An antibody Fv against a bacterial helix-turn-helix transcriptional regulator

The surface this antibody covers is a helix near the target's N-terminus, the turn that follows it, and neighbouring parts of other helices and loops. It mixes charged side chains with small hydrophobic patches and exposed backbone. Nothing here has been measured: every structure and every effect on binding is a prediction.

Target sequence: MGESPITLGKLIKSARLEAGLTQDNLATRVGVTSRYIMAIENENKYPSIQVLSKIICTLKISADTIFYPEMQHKTVMTPTY

Starting Fv: VH: EVQLVESGGGLVQPGGSLRLSCAASGLTISSYGMRWVRQAPGKGLEWVSLINFGGSTYYADSVKGRFIISRHNSKNILYLQMNSLRAEDTAVYFCARGPESPDHRVWGQGTAVTVSA VL: DIQLTQSPSFLSASVGDRVTITCRASQGIDILGAWYQQKPGRAPKLLIYADEILASGVPSRFSGSGSGTVFTLTISSLQPEDFATYYCQQYESFPFTFGQGTKLEIK

Predicted starting complex, target first:
């Protein structure tokens, strides 16, 4: 397996594009600037917990996908209790 | 459970019109990016259109100006109005939600549209 | 528009083989990709999204990767039920185009 780990920015970008939203659309709904969204998606900026929570709710992203990506593999993953 | 059920397909002459419907249950379509994808007989998949949850619409070049995606939020139905139909529009049409959620990757079973003289 | 070319278009392999299907975008940087499996007469099934995330219920023998304009689907140990046609899709920019498909036949 090559080293190409999924980043938080890539997950957010994926969900935004699946929803058909521009960075401006998402920024408006979350209450930040579009520059801030661009930094999160493309420049690996980590948002505050408050901003991240709004992004997750707006885009309906699974928290497990962000925090515990290995939980996506039901047969090989070790559950976190 | 999330279900998407397409209807409204049929046989139509070139230049004619059809309206496809996609009835959704288990999800509120206005909360997601909803889309149409088509597949001509024996051919591959072709993305057709999307409406985002803000109401903005996007189209493949091959259908732009002829097809109109829309939705009725209280009925929870997605529509595809297809006008000025051509033989190359012959396909099975699927409605779908995109691949952003692992729990609700639902495609309908499709509705067949045949455009033939 | 971003055009996607899959290679190979046809693939014949034995049970247990490692199989790789490649999807190349005509333009763009860091293209987001998804992979679908379709069996005859059925709707497509999502396998991989965001280049590398396995969809719910998909066996772990499926994996994906992506870098730049290229993304790949790998089946680490081919099973008889993997006979299908596989499609890539990009969703970086509209229109969200599909590749032409790869038909996988089991020897």
């Amino acid at each position: 397996m090559g080293e190409s780990p999924i980043t938080l920015g890539k997950l957010i970008k994926s969900a935004r594009l699946e929803a058909g939203l521009t960075q401006d659309n998402l920024a408006t709904r979350v209450g930040v600037t579009s520059r801030y969204i661009m930094a999160i998606e493309n420049e690996n900026k980590y948002p505050s917990i408050q901003v991240l929570s709004k992004i997750i709710c707006t885009l309906k992203i699974s928290a497990d996908t962000i925090f515990y990506p290995e939980m996506q593999h039901k047969t090989v993953m070790t559950p976190t209790y | 459970e999330v279900q998407l059920v397409e209807s409204g397909g049929g046989l139509v002459q070139p230049g004619g019109s059809l309206r496809l419907s996609c009835a959704a249950s288990g999800l509120t379509i206005s909360s997601y990016g909803m889309r149409w994808v088509r597949q001509a007989p024996g051919k591959g998949l072709e993305w057709v259109s999307l409406i985002n949850f803000g109401g903005s619409t996007y189209y493949a070049d091959s259908v732009k100006g002829r097809f109109i995606i829309s939705r009725h939020n209280s009925k929870n139905i997605l529509y595809l109005q297809m006008n000025s139909l051509r033989a190359e529009d012959t396909a099975v049409y699927f409605c779908a939600r995109g691949p952003e959620s692992p729990d609700h990757r639902v495609w309908g079973q499709g509705t067949a549209v045949t455009v033939s003289a | 528009d971003i055009q996607l070319t899959q290679s190979p278009s046809f693939l014949s392999a034995s049970v247990g083989d490692r199989v790789t299907i490649t999807c190349r975008a005509s333009q763009g940087i860091d293209i987001l990709g998804a992979w679908y499996q379709q069996k005859p007469g059925r709707a497509p099934k999502l396998l991989i999204y965001a280049d590398e995330i396995l969809a719910s219920g998909v066996p772990s023998r499926f994996s994906g990767s992506g870098s730049g304009t290229v993304f790949t689907l790998t089946i680490s140990s081919l099973q008889p039920e993997d006979f299908a046609t596989y499609y890539c899709q990009q969703y970086e920019s509209f229109p969200f185009t599909f590749g032409q498909g790869t038909k996988l036949e089991i020897k």

HC and LC mark the antibody's heavy and light chains, and residues without either label belong to the target. Numbering is sequential along each chain and follows no antibody convention. Each mutant is built on and compared with the reference, the best design up to that point.

The HC Asn52 to Arg mutant is predicted to be a much worse binder than the reference, here the starting design. In CDR-H2, the asparagine lies against target Gly20 and hydrogen-bonds to its backbone. The mutant cannot be placed reliably, but arginine is probably too long to make that close approach to the turn.

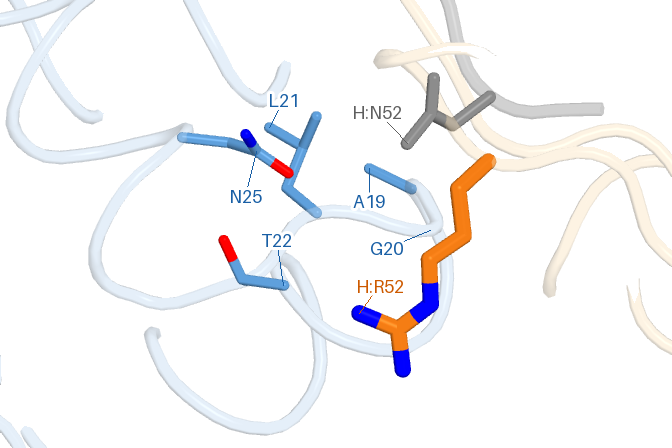
HC Asn52 to Arg near target Ala19, Gly20 and Leu21, with the old side chain gray, the new one orange and target residues blue. Only one of the repeated predictions is pictured each time, with dashes for its possible hydrogen bonds; only those that persist from model to model count as bonds in the text.

With HC Gly33 to Glu and LC Asp51 to Ile, modelled affinity is far lower. The glycine, in CDR-H1, grazes target Glu18 and Ala19, and the aspartate, in CDR-L2, forms a salt bridge with target Lys10. No dependable complex emerges. Bringing an acid up to Glu18 could be responsible, as could removing the bridge.

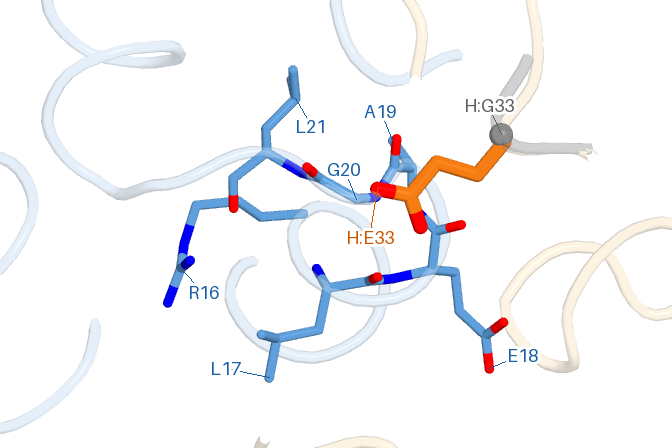
HC Gly33 to Glu, laid onto the earlier design's pose, near target Glu18 and Ala19.

For LC Glu52 to Tyr with LC Ile53 to Lys, the computed result is much weaker binding. Both original CDR-L2 residues rest against target Ile6, and the isoleucine also reaches Leu11. The new arrangement is uncertain. Lysine would seem a poor fit for a hydrophobic patch beside target Lys10, though the tyrosine may contribute.

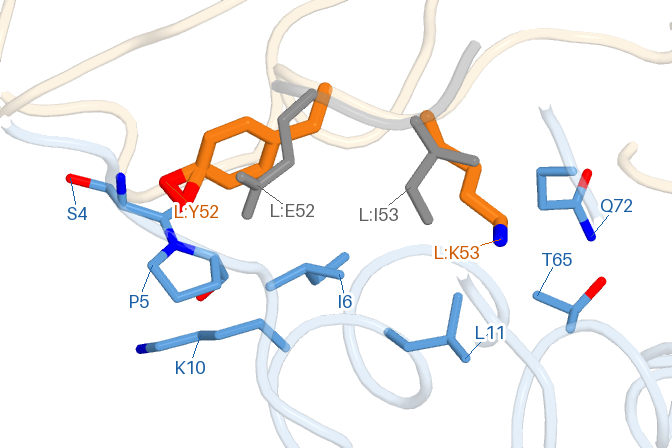
LC Glu52 to Tyr and LC Ile53 to Lys near target Ile6, Lys10 and Leu11.

HC Leu50 to Met with HC Tyr58 to Pro brings predicted binding down. In CDR-H2, the leucine sits against target Gly20 and the tyrosine just brushes it. The mutant has no trustworthy pose, but proline could distort the strand that supports this part of the binding site.

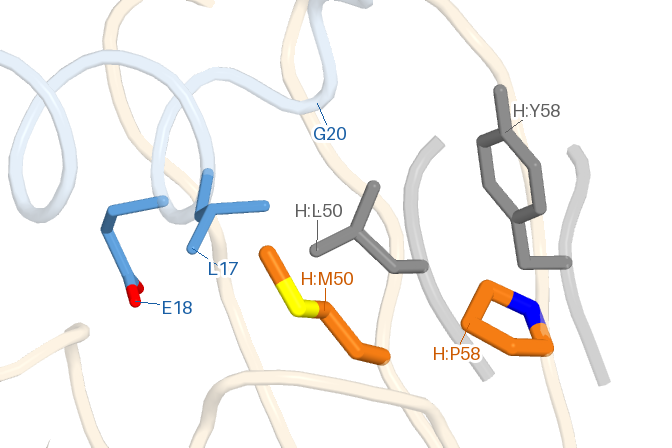
HC Leu50 to Met and HC Tyr58 to Pro near target Leu17, Glu18 and Gly20.

The expected outcome of HC Tyr58 to Lys alone is a loss of binding. The tyrosine's slight contact with target Gly20 hardly explains this, and the mutant's placement is unclear. Since both mutants lacking the ring fare worse, it may help hold the antibody's own surface in shape.

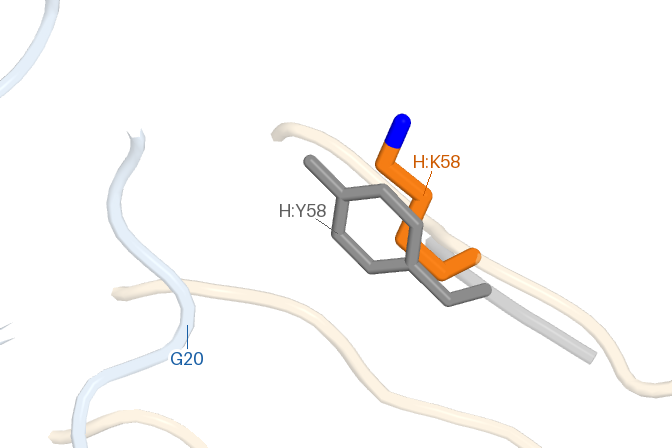
HC Tyr58 to Lys near target Gly20.

The mutant combining HC Phe53 to Ile and LC Glu52 to Ser is predicted to be a better binder. The CDR-H2 phenylalanine covers target Ala19, Leu21 and Arg29, and the smaller isoleucine keeps Leu21 and Arg29. The serine gives up target Ile6 and only skims His73. Meanwhile CDR-L1 takes over the lysines: LC Asp30 forms salt bridges with target Lys10 and Lys13, replacing those from LC Asp51 and LC Glu92, and LC Ile31 replaces LC Leu32 against Lys10. The Fv seems to settle a little differently, though neither substitution can be credited alone. Both go forward into the new reference.

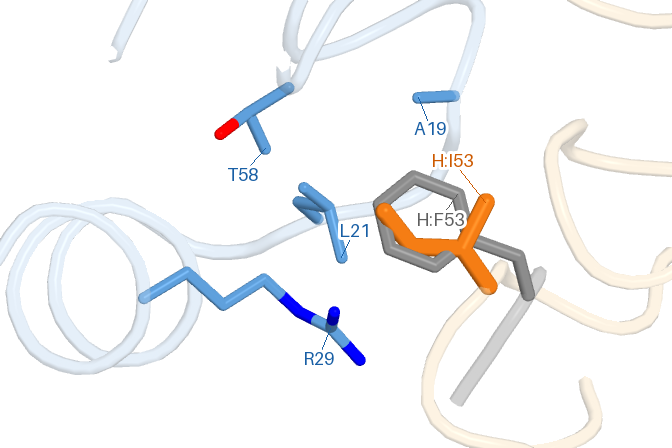
HC Phe53 to Ile near target Ala19, Leu21 and Arg29.

With HC Gly54 to Asp and LC Leu32 to Ser, computed affinity is far below the reference's. The CDR-H2 glycine is in marginal contact with target Arg29, while the CDR-L1 leucine lies along target Lys13, Ser14 and Leu17. With no reliable structure, this mutant cannot tell us which site is responsible.

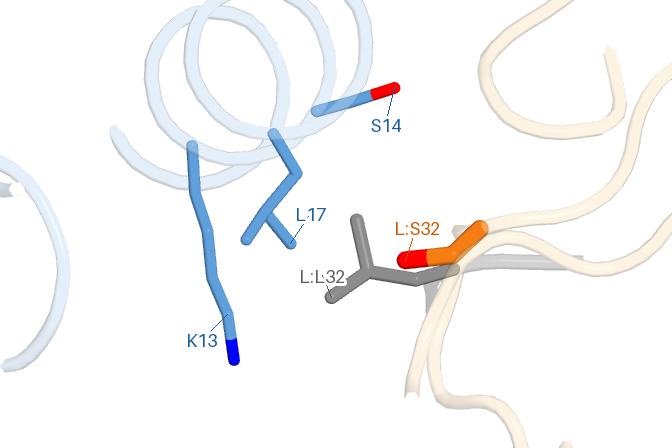
LC Leu32 to Ser near target Lys13, Ser14 and Leu17.

For HC Gly54 to Asp by itself, the calculation gives much weaker binding. One might expect an acid to pair with target Arg29, yet no convincing complex forms. The loop may need glycine's backbone freedom, or may lack room for a side chain. This substitution is enough to account for the previous loss, which therefore says little about the serine.

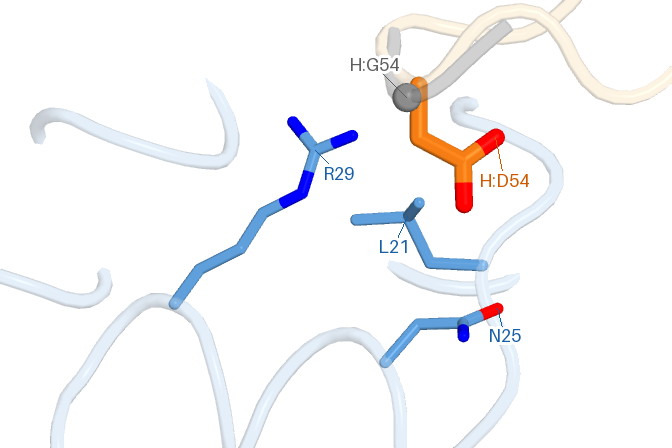
HC Gly54 to Asp near target Leu21, Asn25 and Arg29.

HC Pro99 to Leu moves predicted binding up. The CDR-H3 proline touches only target Glu18. Leucine keeps that contact, reaches Ala15 and adds a backbone hydrogen bond with Glu18. Replacing proline frees a backbone NH and relaxes the loop, which plausibly lets it fit the helix more closely. This mutant becomes the reference.

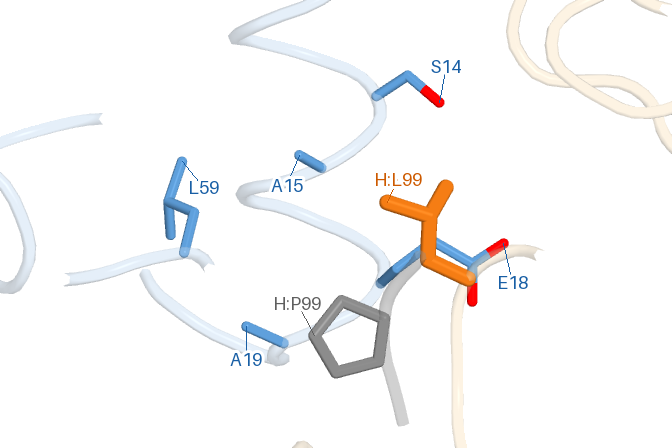
HC Pro99 to Leu near target Ala15, Glu18 and Ala19.

The modelled outcome of HC Ile53 to Thr with LC Asp30 to Val is a loss of binding. Threonine hydrogen-bonds to target Arg29 but surrenders the isoleucine's packing against it and Leu21. Valine makes no lasting contact, so the aspartate's bridges to target Lys10 and Lys13 disappear. LC Asp51 and LC Leu32 return to Lys10, but LC Ile31 leaves it, LC Leu32 leaves Leu17, and HC Leu99 leaves Ala15. The new contacts apparently do not repay the lost ones.

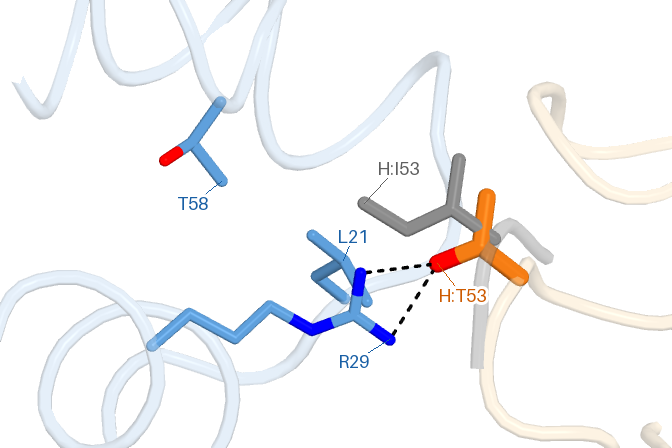
HC Ile53 to Thr near target Leu21, Arg29 and Thr58.

The mutant with LC Leu32 to Phe and LC Tyr91 to Leu is expected to be a far worse binder. The CDR-L3 tyrosine hydrogen-bonds to target Ser14 and lies across Ser14, Leu17 and Glu18, next to LC Leu32 on the same helix. The mutant's pose is unresolved. Leucine cannot make the tyrosine's hydrogen bond, and phenylalanine may crowd the helix.

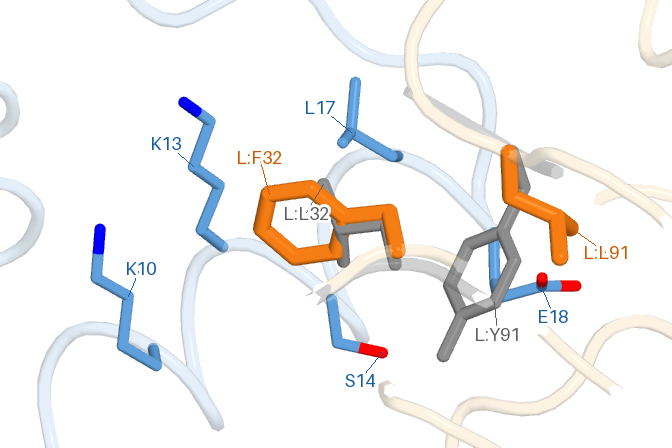
LC Leu32 to Phe and LC Tyr91 to Leu near target Ser14, Leu17 and Glu18.

With HC Tyr32 to Gln and HC Arg35 to Asn, predicted affinity is much lower. In CDR-H1, the tyrosine leans on target Lys60, and the arginine holds Glu18 by both a salt bridge and a hydrogen bond to its backbone. No firm pose is found. Asparagine, short and neutral, is unlikely to replace that grip, though losing the ring may matter too.

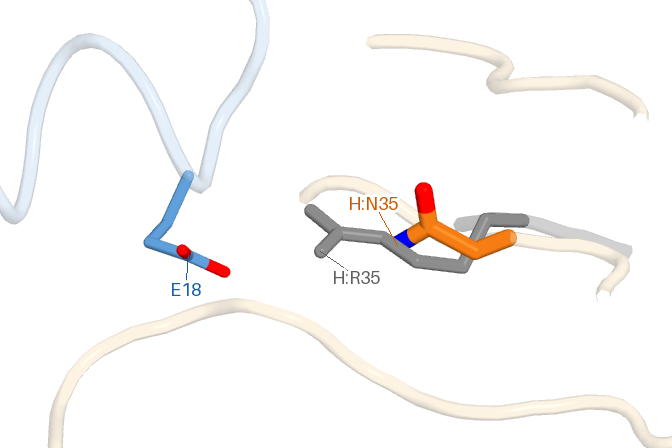
HC Arg35 to Asn near target Glu18.

For HC Ile29 to Val, computed binding is essentially unaltered. Neither side chain at this CDR-H1 position makes sustained contact with the target, so removing a methyl group presumably matters little. The reference keeps its isoleucine.

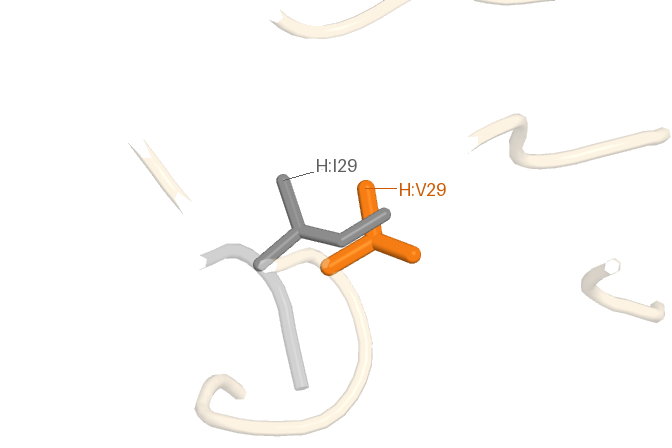
HC Ile29 to Val, with no target residue near enough to be drawn.

HC Gly33 to Tyr with HC Leu50 to Asn sends predicted binding sharply down. The complex cannot be modelled with confidence. A large ring may not fit where glycine skims target Glu18 and Ala19, and asparagine makes the surface against Gly20 polar.

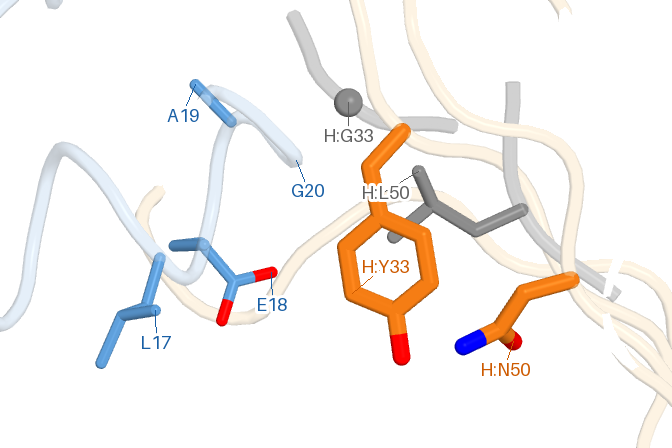
HC Gly33 to Tyr and HC Leu50 to Asn near target Glu18, Ala19 and Gly20.

The computed outcome of HC Leu50 to Arg with LC Tyr91 to Asn is a large loss of binding. Again there is no secure pose. A long, charged side chain replaces the leucine against target Gly20, and asparagine is probably too short to reproduce the tyrosine's reach across Ser14, Leu17 and Glu18.

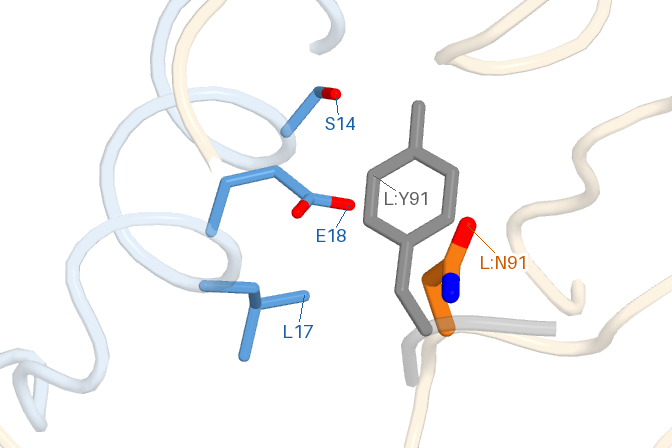
LC Tyr91 to Asn near target Ser14, Leu17 and Glu18.

The mutant with HC Leu50 to Gln and LC Leu32 to Val is predicted to bind far worse. Its placement is in doubt, so the fate of the leucines' contacts with target Gly20 and with Lys13, Ser14 and Leu17 is unknown. Every mutant replacing HC Leu50 has fared worse, which points to that position, but each carries a second substitution.

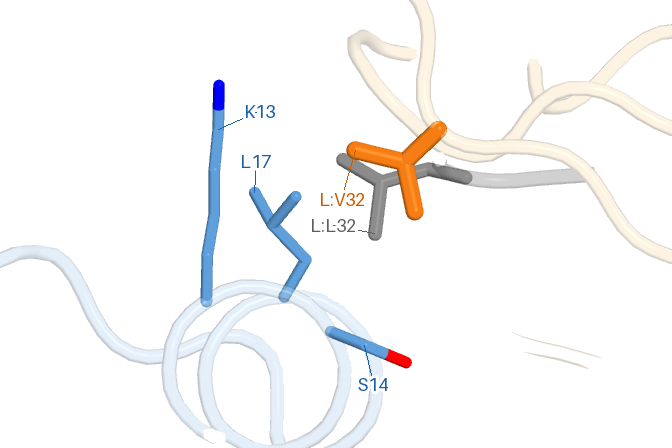
LC Leu32 to Val near target Lys13, Ser14 and Leu17.

With HC Gly33 to Ala and LC Leu32 to Ala, modelled affinity is higher. The HC alanine packs against target Ala19, which glycine only grazed, suggesting room for a methyl group where glutamate and tyrosine may not fit. The LC alanine gives up the leucine's packing and merely brushes Leu17. New backbone hydrogen bonds link HC Ser31 with target Lys60, HC Ile53 with Arg29, and LC Ile31 with Ser14. HC Asn52 loses its packing against Gly20, and LC Asp30 its bridge to Lys13. The Fv may be seating closer, though the two effects cannot be separated. Both substitutions are kept.

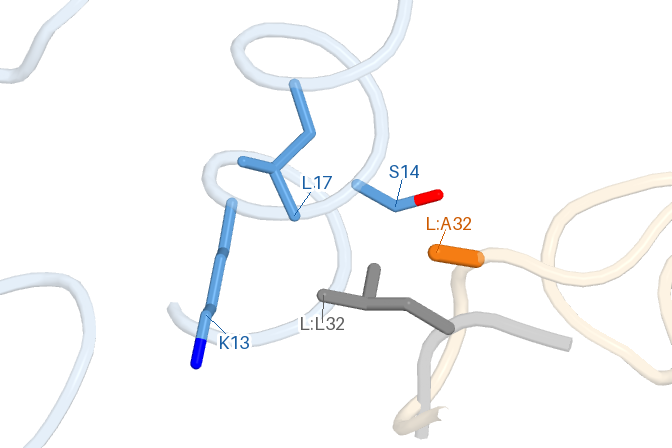
LC Leu32 to Ala near target Lys13, Ser14 and Leu17.

That mutant is the best design overall, with a confidently modelled interface and far stronger predicted binding than the start. It carries HC Gly33 to Ala, HC Phe53 to Ile, HC Pro99 to Leu, LC Leu32 to Ala and LC Glu52 to Ser.

Final Fv: VH: EVQLVESGGGLVQPGGSLRLSCAASGLTISSYAMRWVRQAPGKGLEWVSLINIGGSTYYADSVKGRFIISRHNSKNILYLQMNSLRAEDTAVYFCARGLESPDHRVWGQGTAVTVSA VL: DIQLTQSPSFLSASVGDRVTITCRASQGIDIAGAWYQQKPGRAPKLLIYADSILASGVPSRFSGSGSGTVFTLTISSLQPEDFATYYCQQYESFPFTFGQGTKLEIK

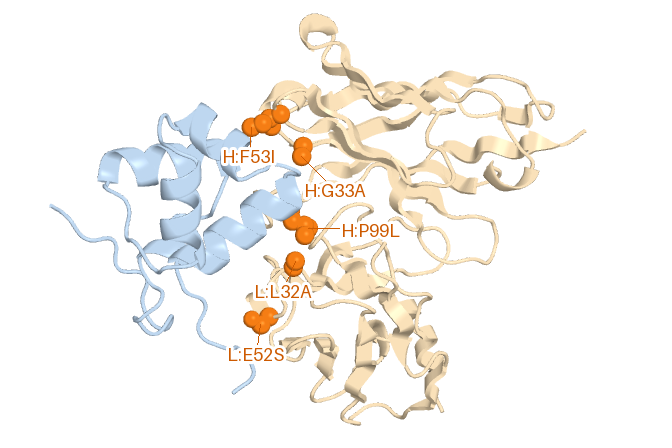
The whole final complex, with the target pale blue, the binder pale orange and side chains that differ from the start as orange spheres.

The predictions favor a binder centred on target Glu18 and the turn after it. They favor arginine at HC 35 to pair with Glu18, leucine over proline at HC 99 for packing and backbone bonding, and tyrosine at LC 91 to span the helix and bond to Ser14. The turn seems to want a snug fit: alanine at HC 33 against Ala19, asparagine at HC 52 for the Gly20 backbone, and isoleucine at HC 53 against Leu21 and Arg29. At the edges, the favored partners are LC Asp30 for Lys10, LC Ile31 and LC Ile53 for Ile6, and HC Tyr32 for Lys60, with alanine sufficient at LC 32.

The clearest things to avoid, each predicted to weaken binding on its own, are arginine at HC 52, aspartate in place of HC Gly54 and lysine in place of HC Tyr58. More tentatively, because the evidence comes from paired substitutions, the predictions argue against bulk at HC 33, charge at LC 53, and replacing HC Arg35, HC Leu50 or LC Tyr91.